# A four-stranded minibinder on an O-methyltransferase

The target is an O-methyltransferase involved in polyketide biosynthesis, from Eubacteriales, and the sequence below may be only one domain of it. Enzymes of this class transfer methyl groups to oxygen atoms.

Target sequence: MGGDASVKTFFSWLGVTYYLSTEAINTMLAALSELCADGSSLVFDYPDENFFDASEKRVQNTIMMAKAGDEPMQSAFSYSEIEKLLEKHGFLLYELLTPDDIQRDIVDKAGADMKAFEHVNYCLAVRKN

The binder is a minibinder of 63 residues, built mainly from four strands and a helix.

Starting binder sequence: DDDDWVAIWVIAVYDKNGKEAILLVDDKGKILKTVDGDDDAKDVSEYLKKIPDAKFRIIVISL

This is the structural model for those sequences.
């Protein structure tokens, strides 16, 4: 219990949603909504709706390796599904970064020799009443 | 009256050799820090705790 409903809180998830059922994600969002004040924020990644059907070998290998390690990935989401999940628990989807957005606006802009992970979106959500 | 936050994106990327790194990025798209060590969740949490004292708490959740 690390929360106080009167205190604005910034939550960061990384690599969480892939491994959780939709039920577990709902439970988590409900808990976060109760732990913080309006104006609190949550940043997280999630696999897009095409993740499990991806043609990219890196994505296929990642899915295969997680399964082989007894931690199978089980969740992927459309934009609409993420928006509905967030709104159900009092979070407004405020901003979303796709792999193309990350590559263009962050990585290439900085001149970094890096690639965004395919089929992984990043979401900023804000708690609103 | 300031409803804006310092929102820090925590974004995984990879290099040409397939090695993963994590970018900490501000709300204007500027890379503030790159984390590529063995203990990335700890390094991310430690960086976020250095954000100047503000009206909010910071909680990092990872597997």
């Amino acid at each position: 219990m690390g929360g106080d409903a009167s205190v604005k809180t910034f939550f960061s998830w990384l690599g969480v949603t892939y491994y959780l059922s939709t039920e577990a994600i709902n439970t988590m969002l409900a808990a976060l909504s109760e732990l913080c004040a309006d104006g609190s924020s949550l940043v997280f990644d999630y696999p897009d709706e095409n993740f499990f059907d991806a043609s990219e070998k890196r994505v296929q290998n990642t899915i295969m390796m997680a399964k082989a390690g007894d931690e199978p990935m089980q969740s992927a989401f459309s934009y609409s599904e993420i928006e509905k999940l967030l709104e159900k628990h009092g979070f407004l989807l405020y901003e979303l970064l796709t792999p193309d957005d990350i590559q263009r606006d962050i990585v290439d802009k900085a001149g970094a020799d890096m690639k965004a992970f395919e089929h992984v979106n990043y979401c900023l959500a804000v708690r609103k009443n | 009256d300031d409803d804006d936050w310092v929102a820090i994106w925590v974004i995984a990327v990879y290099d040409k050799n397939g090695k993963e790194a994590i970018l900490l990025v501000d709300d204007k798209g500027k890379i503030l820090k790159t984390v590529d060590g063995d203990d990335d969740a700890k390094d991310v949490s430690e960086y976020l705790k250095k954000i100047p004292d503000a009206k909010f708490r910071i909680i990092v959740i990872s597997l």

The site has three parts. The first is the target's strand from Thr9 to Leu14, whose backbone is open to pairing. The second is a greasy patch formed by Val43, Leu97, Tyr122 and Leu124, with the helix carrying Ile102 and Ile106 beside it. The third is the loop from Asp113 to Glu118, where Phe117 sits among charged residues, with Arg58 close by.

The starting binder laid its last strand along Thr9 to Leu14 and set its first strand over the patch and the loop. The binding effects described here are plausible, but they are predictions only, and the structures are computed models too. Whether any of these designs really binds is unknown. Each step altered the best design so far, and its mutations were kept only if the new version was predicted to bind better.

## The first and last strands

The first step combined isoleucine 8 to methionine with valine 60 to alanine. In the binder, Ile8 lay just before the first strand and made slight contact with the target's Phe10 and Val43. Val60, in the last strand, grazed Ser12. The double variant was predicted to keep its affinity, so the starting design stayed the best. Met8 rested more firmly on Phe10, while Ala60 still only grazed Ser12. Both changes swapped one nonpolar side chain for another at lightly used positions, which may be why little changed.

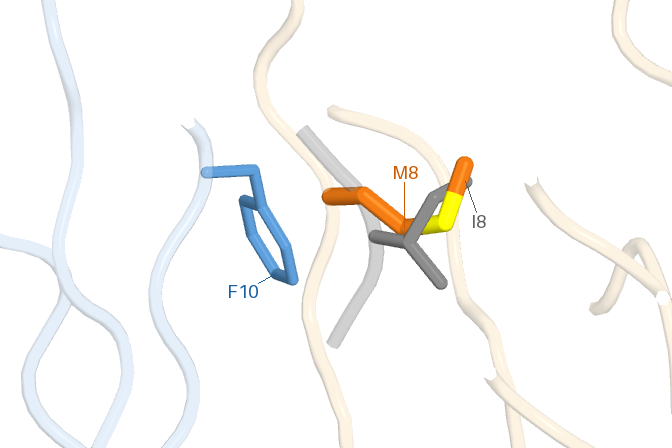
The isoleucine 8 to methionine mutation near target residue Phe10, with the old side chain in gray, the new one in orange and the target in blue. These views use one predicted model apiece and draw its polar contacts as dashes; a bond that most other predictions lack is treated as absent in the text.

The next step paired tyrosine 14 to histidine with isoleucine 61 to methionine. Tyr14, in the binder's first strand, lay against Arg58, Lys115 and Phe117 of the target, hydrogen-bonded to Glu118 and paired with Lys115 through the backbone. Ile61, in the last strand, paired with Ser12 and Leu14 through the backbone and touched Trp13. The effect of the two mutations on binding was predicted to be neutral, and neither was carried forward. His14 kept its three neighbors and the backbone pairing but lost the hydrogen bond to Glu118. Met61 kept its pairing and reached Val16 and Met28 as well. Histidine is also an aromatic ring, which may be what let it stand in for tyrosine.

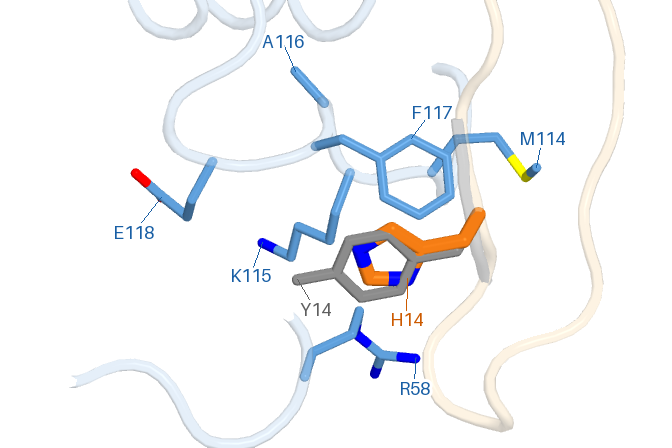
The tyrosine 14 to histidine mutation, with target residues Arg58, Met114, Lys115, Ala116, Phe117 and Glu118.

Alanine 12 to lysine came next, alone. Ala12, in the first strand, touched the target's Phe117, and its backbone hydrogen-bonded to Tyr122. Introducing lysine 12 was expected to leave the binder's affinity for the target unchanged, and alanine stayed. The lysine kept both contacts, though the binder's Ile61 lost its backbone pairing with Leu14. A lysine chain is long and flexible, so its charge could probably stay in water.

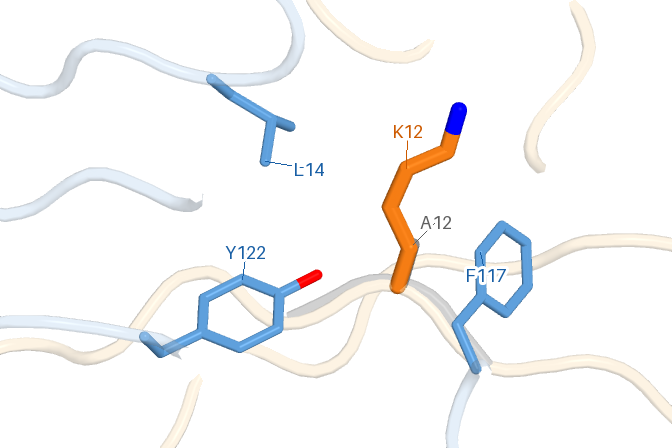
The alanine 12 to lysine mutation beside target residues Leu14, Phe117 and Tyr122.

## The two ends of the chain

This step changed both ends of the binder, with tryptophan 5 to phenylalanine and leucine 63 to asparagine. Trp5 only brushed the target's Gly39. Leu63, the last residue, lay against Gly15, Val16 and Tyr19. The computed verdict on the pair was an improved binder, and both mutations were carried forward. Phe5 now nestled against Ser41, Tyr94 and Val126, and the neighboring Val6 of the binder gained contact with Phe10. Asn63 gave up leucine's three contacts but paired with Leu14 through the backbone, lengthening the match between the two strands. The smaller ring may simply have fitted better among its neighbors, but the two mutations arrived together and the gain cannot be assigned to either.

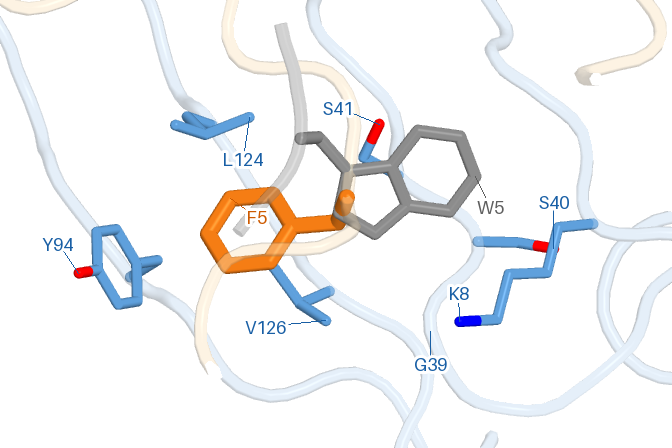
The tryptophan 5 to phenylalanine mutation, with target residues Lys8, Gly39, Ser40, Ser41, Tyr94, Leu124 and Val126.

## The face of the first strand

With Phe5 and Asn63 in place, alanine 12 was changed again, this time to phenylalanine, together with valine 25 to isoleucine. Ala12 still touched Phe117 and held its backbone hydrogen bond to Tyr122. Val25, in the binder's second strand, rested on Ile106 of the target's helix. Honestly, the double mutant looked like a step backward in the predictions, and it was dropped. Yet Phe12 touched Leu14 and Gly15 as well as Phe117, and Ile25 kept its place on Ile106. The contacts do not explain the loss, and they do not show which mutation was responsible.

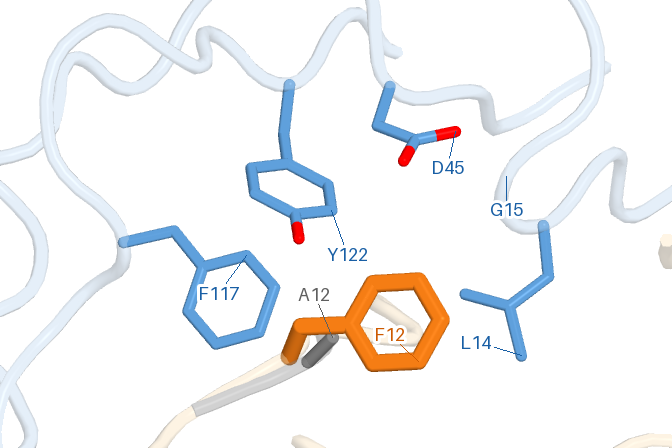
The alanine 12 to phenylalanine mutation, with target residues Leu14, Gly15, Asp45, Phe117 and Tyr122.

The following step joined tryptophan 9 to threonine with tyrosine 14 to lysine. Trp9, in the first strand, covered much of the greasy patch, touching Glu95, Leu97, Tyr122, Cys123 and Leu124. Tyr14 lay against Arg58, Lys115 and Phe117. This variant was predicted to lose a great deal of affinity, and the best design so far was kept. The model could not place the variant on the target reliably, so its new contacts cannot be described. Threonine is far too small to replace tryptophan's cover, and lysine brings positive charge toward Arg58 and Lys115. Either change, or both, could account for the drop.

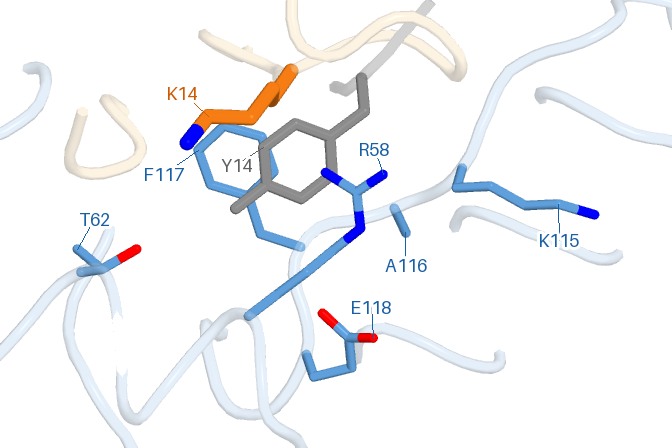
The tyrosine 14 to lysine mutation, with the variant laid onto the earlier design's pose, near target residues Arg58, Thr62, Lys115, Ala116, Phe117 and Glu118.

## The last strand and position 14

Isoleucine 58 to valine was a small trim in the binder's last strand, where Ile58 rested on the target's Phe10. The effect on binding was predicted to be neutral, and isoleucine stayed. Val58 only grazed Phe10. The two side chains differ by a single carbon, so a small effect is unsurprising.

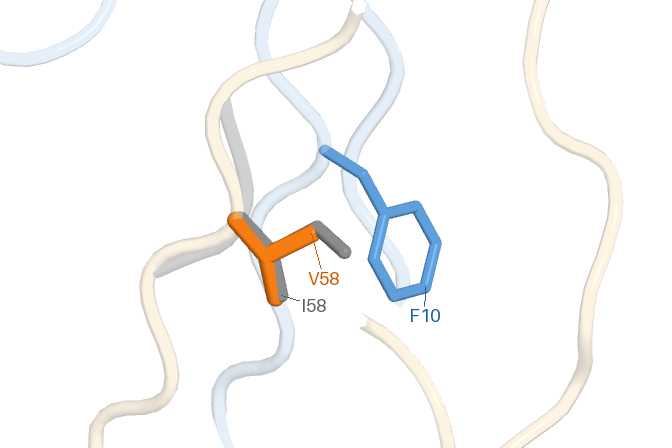
The isoleucine 58 to valine mutation beside target residue Phe10.

Position 14 was then changed by itself, from tyrosine 14 to phenylalanine. The tyrosine lay against Arg58, Lys115 and Phe117 and paired with Lys115 through the backbone. Introducing phenylalanine 14 was predicted to leave the affinity unchanged, so tyrosine remained. Phe14 kept the backbone pairing and its contacts with Arg58 and Phe117 but lost its side-chain contact with Lys115. Nearby, the binder's Ala12 and Glu20 both lost touch with Phe117. The mutation removes only a hydroxyl group, which suggests that the ring matters more here than the hydroxyl.

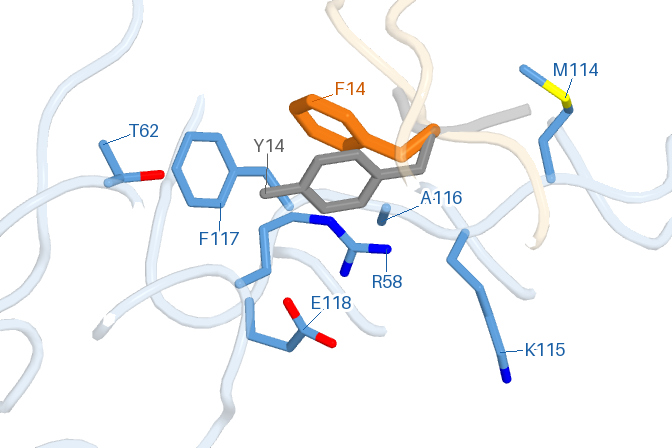
The tyrosine 14 to phenylalanine mutation, with target residues Arg58, Thr62, Met114, Lys115, Ala116, Phe117 and Glu118.

The same residue was next enlarged, from tyrosine 14 to tryptophan, starting from the same contacts with Arg58, Lys115 and Phe117. The computed verdict was an equivalent binder, and tyrosine was kept once more. Trp14 touched Arg58 and Phe117 and held the backbone pairing with Lys115. The spot appears to accept aromatic rings of different sizes.

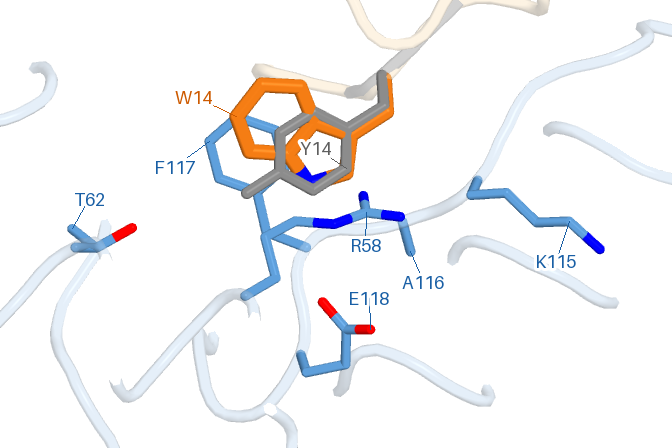
The tyrosine 14 to tryptophan mutation, with target residues Arg58, Thr62, Lys115, Ala116, Phe117 and Glu118.

## The second strand and the paired edge

Valine 25 to threonine returned to the second-strand residue that rested on the target's Ile106. Honestly, this mutant looked like a wash in the predictions, and valine stayed. Thr25 still sat against Ile106. Threonine is close to valine in size, which probably let it fill the same space despite its hydroxyl.

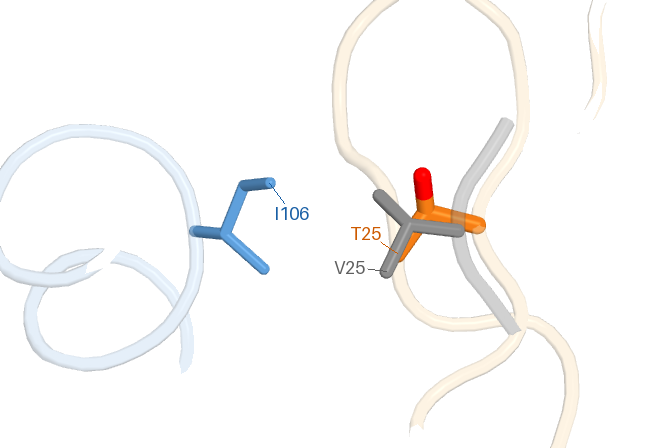
The valine 25 to threonine mutation beside target residue Ile106.

Glutamate 20 to proline and arginine 57 to glutamine were then made together. Glu20, in the second strand, leaned on Phe117. Arg57, in the last strand, paired with Lys8 and Phe10 through its backbone, while its side chain hydrogen-bonded to Thr9 and to the backbone of the target's Asp4 and Leu35. The double variant was predicted to lose affinity, and neither mutation was kept. Pro20 only skimmed Phe117. Gln57 kept the backbone pairing and its contact with Thr9, but its side chain made none of arginine's hydrogen bonds. Losing those bonds may have contributed, though the proline could equally be to blame.

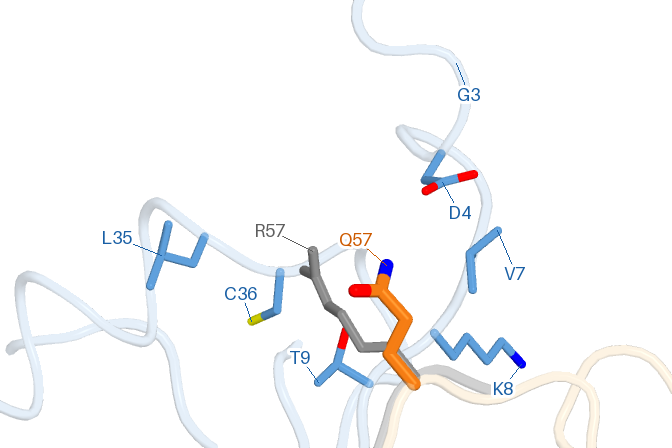
The arginine 57 to glutamine mutation, with target residues Gly3, Asp4, Val7, Lys8, Thr9, Leu35 and Cys36.

## The helix side and the middle of the first strand

The next step combined glycine 29 to leucine with threonine 34 to serine. Gly29, in a binder loop, came lightly against Asp105 and Ile106 of the target's helix. Thr34, in the third strand, had no steady contact with the target. The effect on binding was predicted to be neutral, and the best design so far was unchanged. Leu29 settled against Leu97 and Ile106, and Ser34 remained without a partner. The added greasy contact was not matched by a predicted gain, and the contacts do not say why.

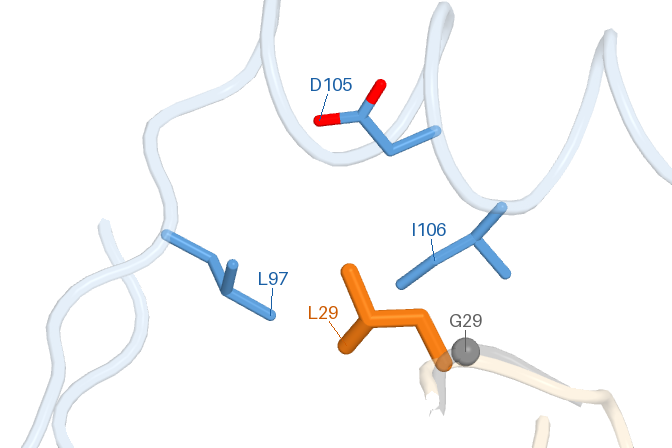
The glycine 29 to leucine mutation, with target residues Leu97, Asp105 and Ile106.

Isoleucine 11 to methionine followed, in the middle of the first strand, where Ile11 lay against Ile102 and Tyr122. Introducing methionine 11 was expected to leave the binder's affinity unchanged, and isoleucine stayed. Met11 kept both contacts and added Ile106. One flexible greasy side chain seems to have done the work of another.

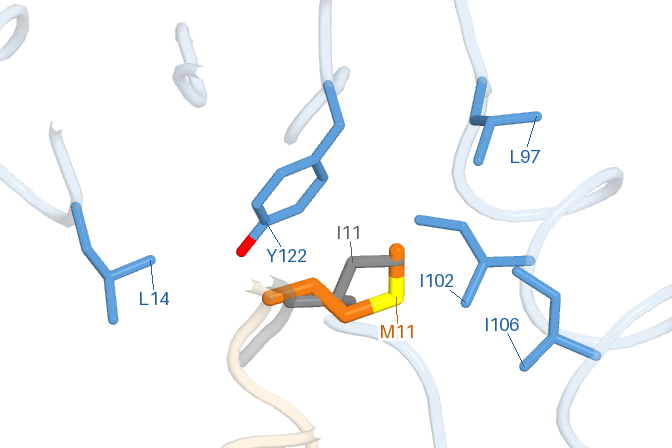
The isoleucine 11 to methionine mutation, with target residues Leu14, Leu97, Ile102, Ile106 and Tyr122.

## The outer positions

Alanine 7 to glutamate placed a charge in the loop before the first strand, where Ala7 grazed the target's Leu124. The computed verdict was an equivalent binder, and alanine was retained. Glu7 rested more closely on Leu124. The carbon part of its side chain may cover the leucine while the charge stays in water.

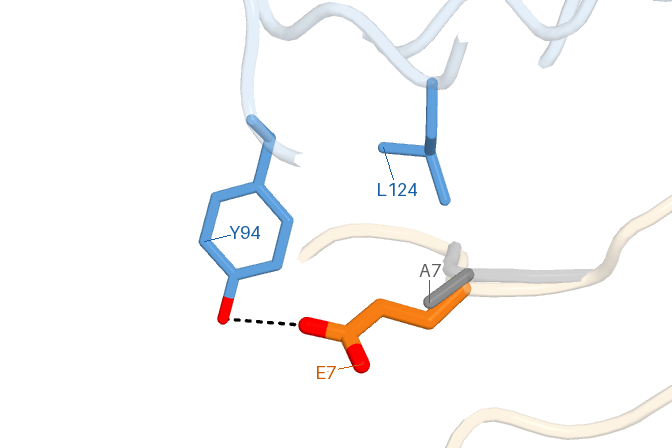
The alanine 7 to glutamate mutation, with target residues Tyr94 and Leu124.

Lysine 28 to glutamine changed a loop residue that had no steady contact with the target. Honestly, it looked like another wash in the predictions, and lysine stayed. Gln28 barely met Lys109. A residue this far from the target probably has little to contribute either way.

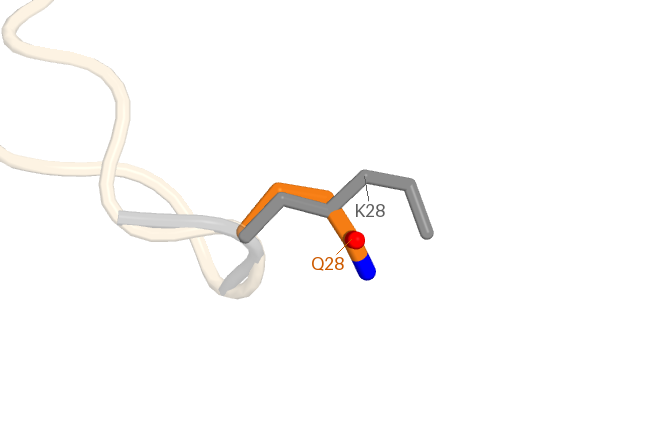
The lysine 28 to glutamine mutation, where no target residue is close enough to be drawn.

Serine 62 to isoleucine was made alone, next to the binder's end, where Ser62 slightly touched the target's Leu14. The isoleucine 62 variant was predicted to gain affinity, and it became the best design so far. Ile62 sat firmly against Leu14, the binder's Ala12 also came to rest on Leu14, and Asn63 gained contact with Gly15. A larger, greasy side chain is a natural partner for leucine, which probably explains at least part of the gain.

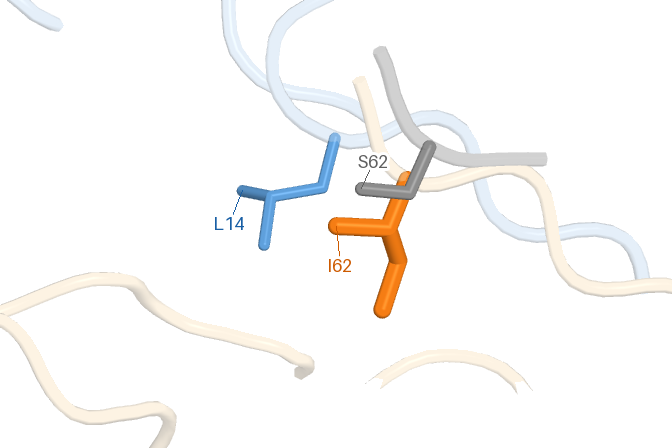
The serine 62 to isoleucine mutation beside target residue Leu14.

## The finished interface

The overall best design was the starting binder carrying phenylalanine 5, isoleucine 62 and asparagine 63. It was predicted to bind better than the starting design.

Final binder sequence: DDDDFVAIWVIAVYDKNGKEAILLVDDKGKILKTVDGDDDAKDVSEYLKKIPDAKFRIIVIIN

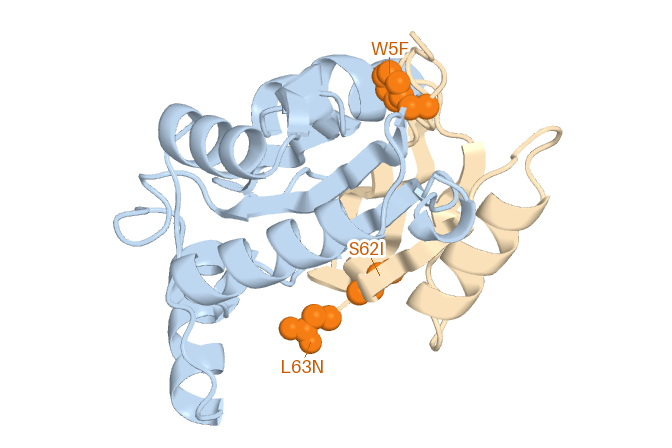
The whole final complex, with the target in pale blue, the binder in pale orange and the side chains that differ from the start as orange spheres.

## What this target wants from a binder

The predictions favor a binder whose last strand pairs with the target's Thr9 to Leu14, through the backbones of residues 57, 59, 61 and 63. Beside that pairing, a greasy side chain at position 62 is favored against Leu14, and this is the clearest lesson because the mutation was tested alone. Phenylalanine 5 and asparagine 63 are favored as a pair, with their separate shares unknown.

On the first strand, tryptophan 9 is worth keeping over the greasy patch, though its only replacement, threonine, was tested alongside another mutation. Position 14 suits an aromatic ring: phenylalanine and tryptophan each held level with tyrosine, as did histidine in a pair. Lysine there is best avoided near Arg58 and Lys115, with the caution that it was tested only together with the loss of Trp9. Position 12 took lysine without harm, but phenylalanine is suspect, since it appeared in a losing pair.

Arginine 57 and glutamate 20 are sensible to keep, because replacing both was predicted to weaken binding, although neither was tested alone. Positions 11, 25 and 58 tolerated substitutes of similar size, and position 8 did so within a pair. Among the outer positions, 7 and 28 accepted a change of charge with no predicted effect. The predictions therefore favor putting design effort into the paired strand and the greasy patch before the margins.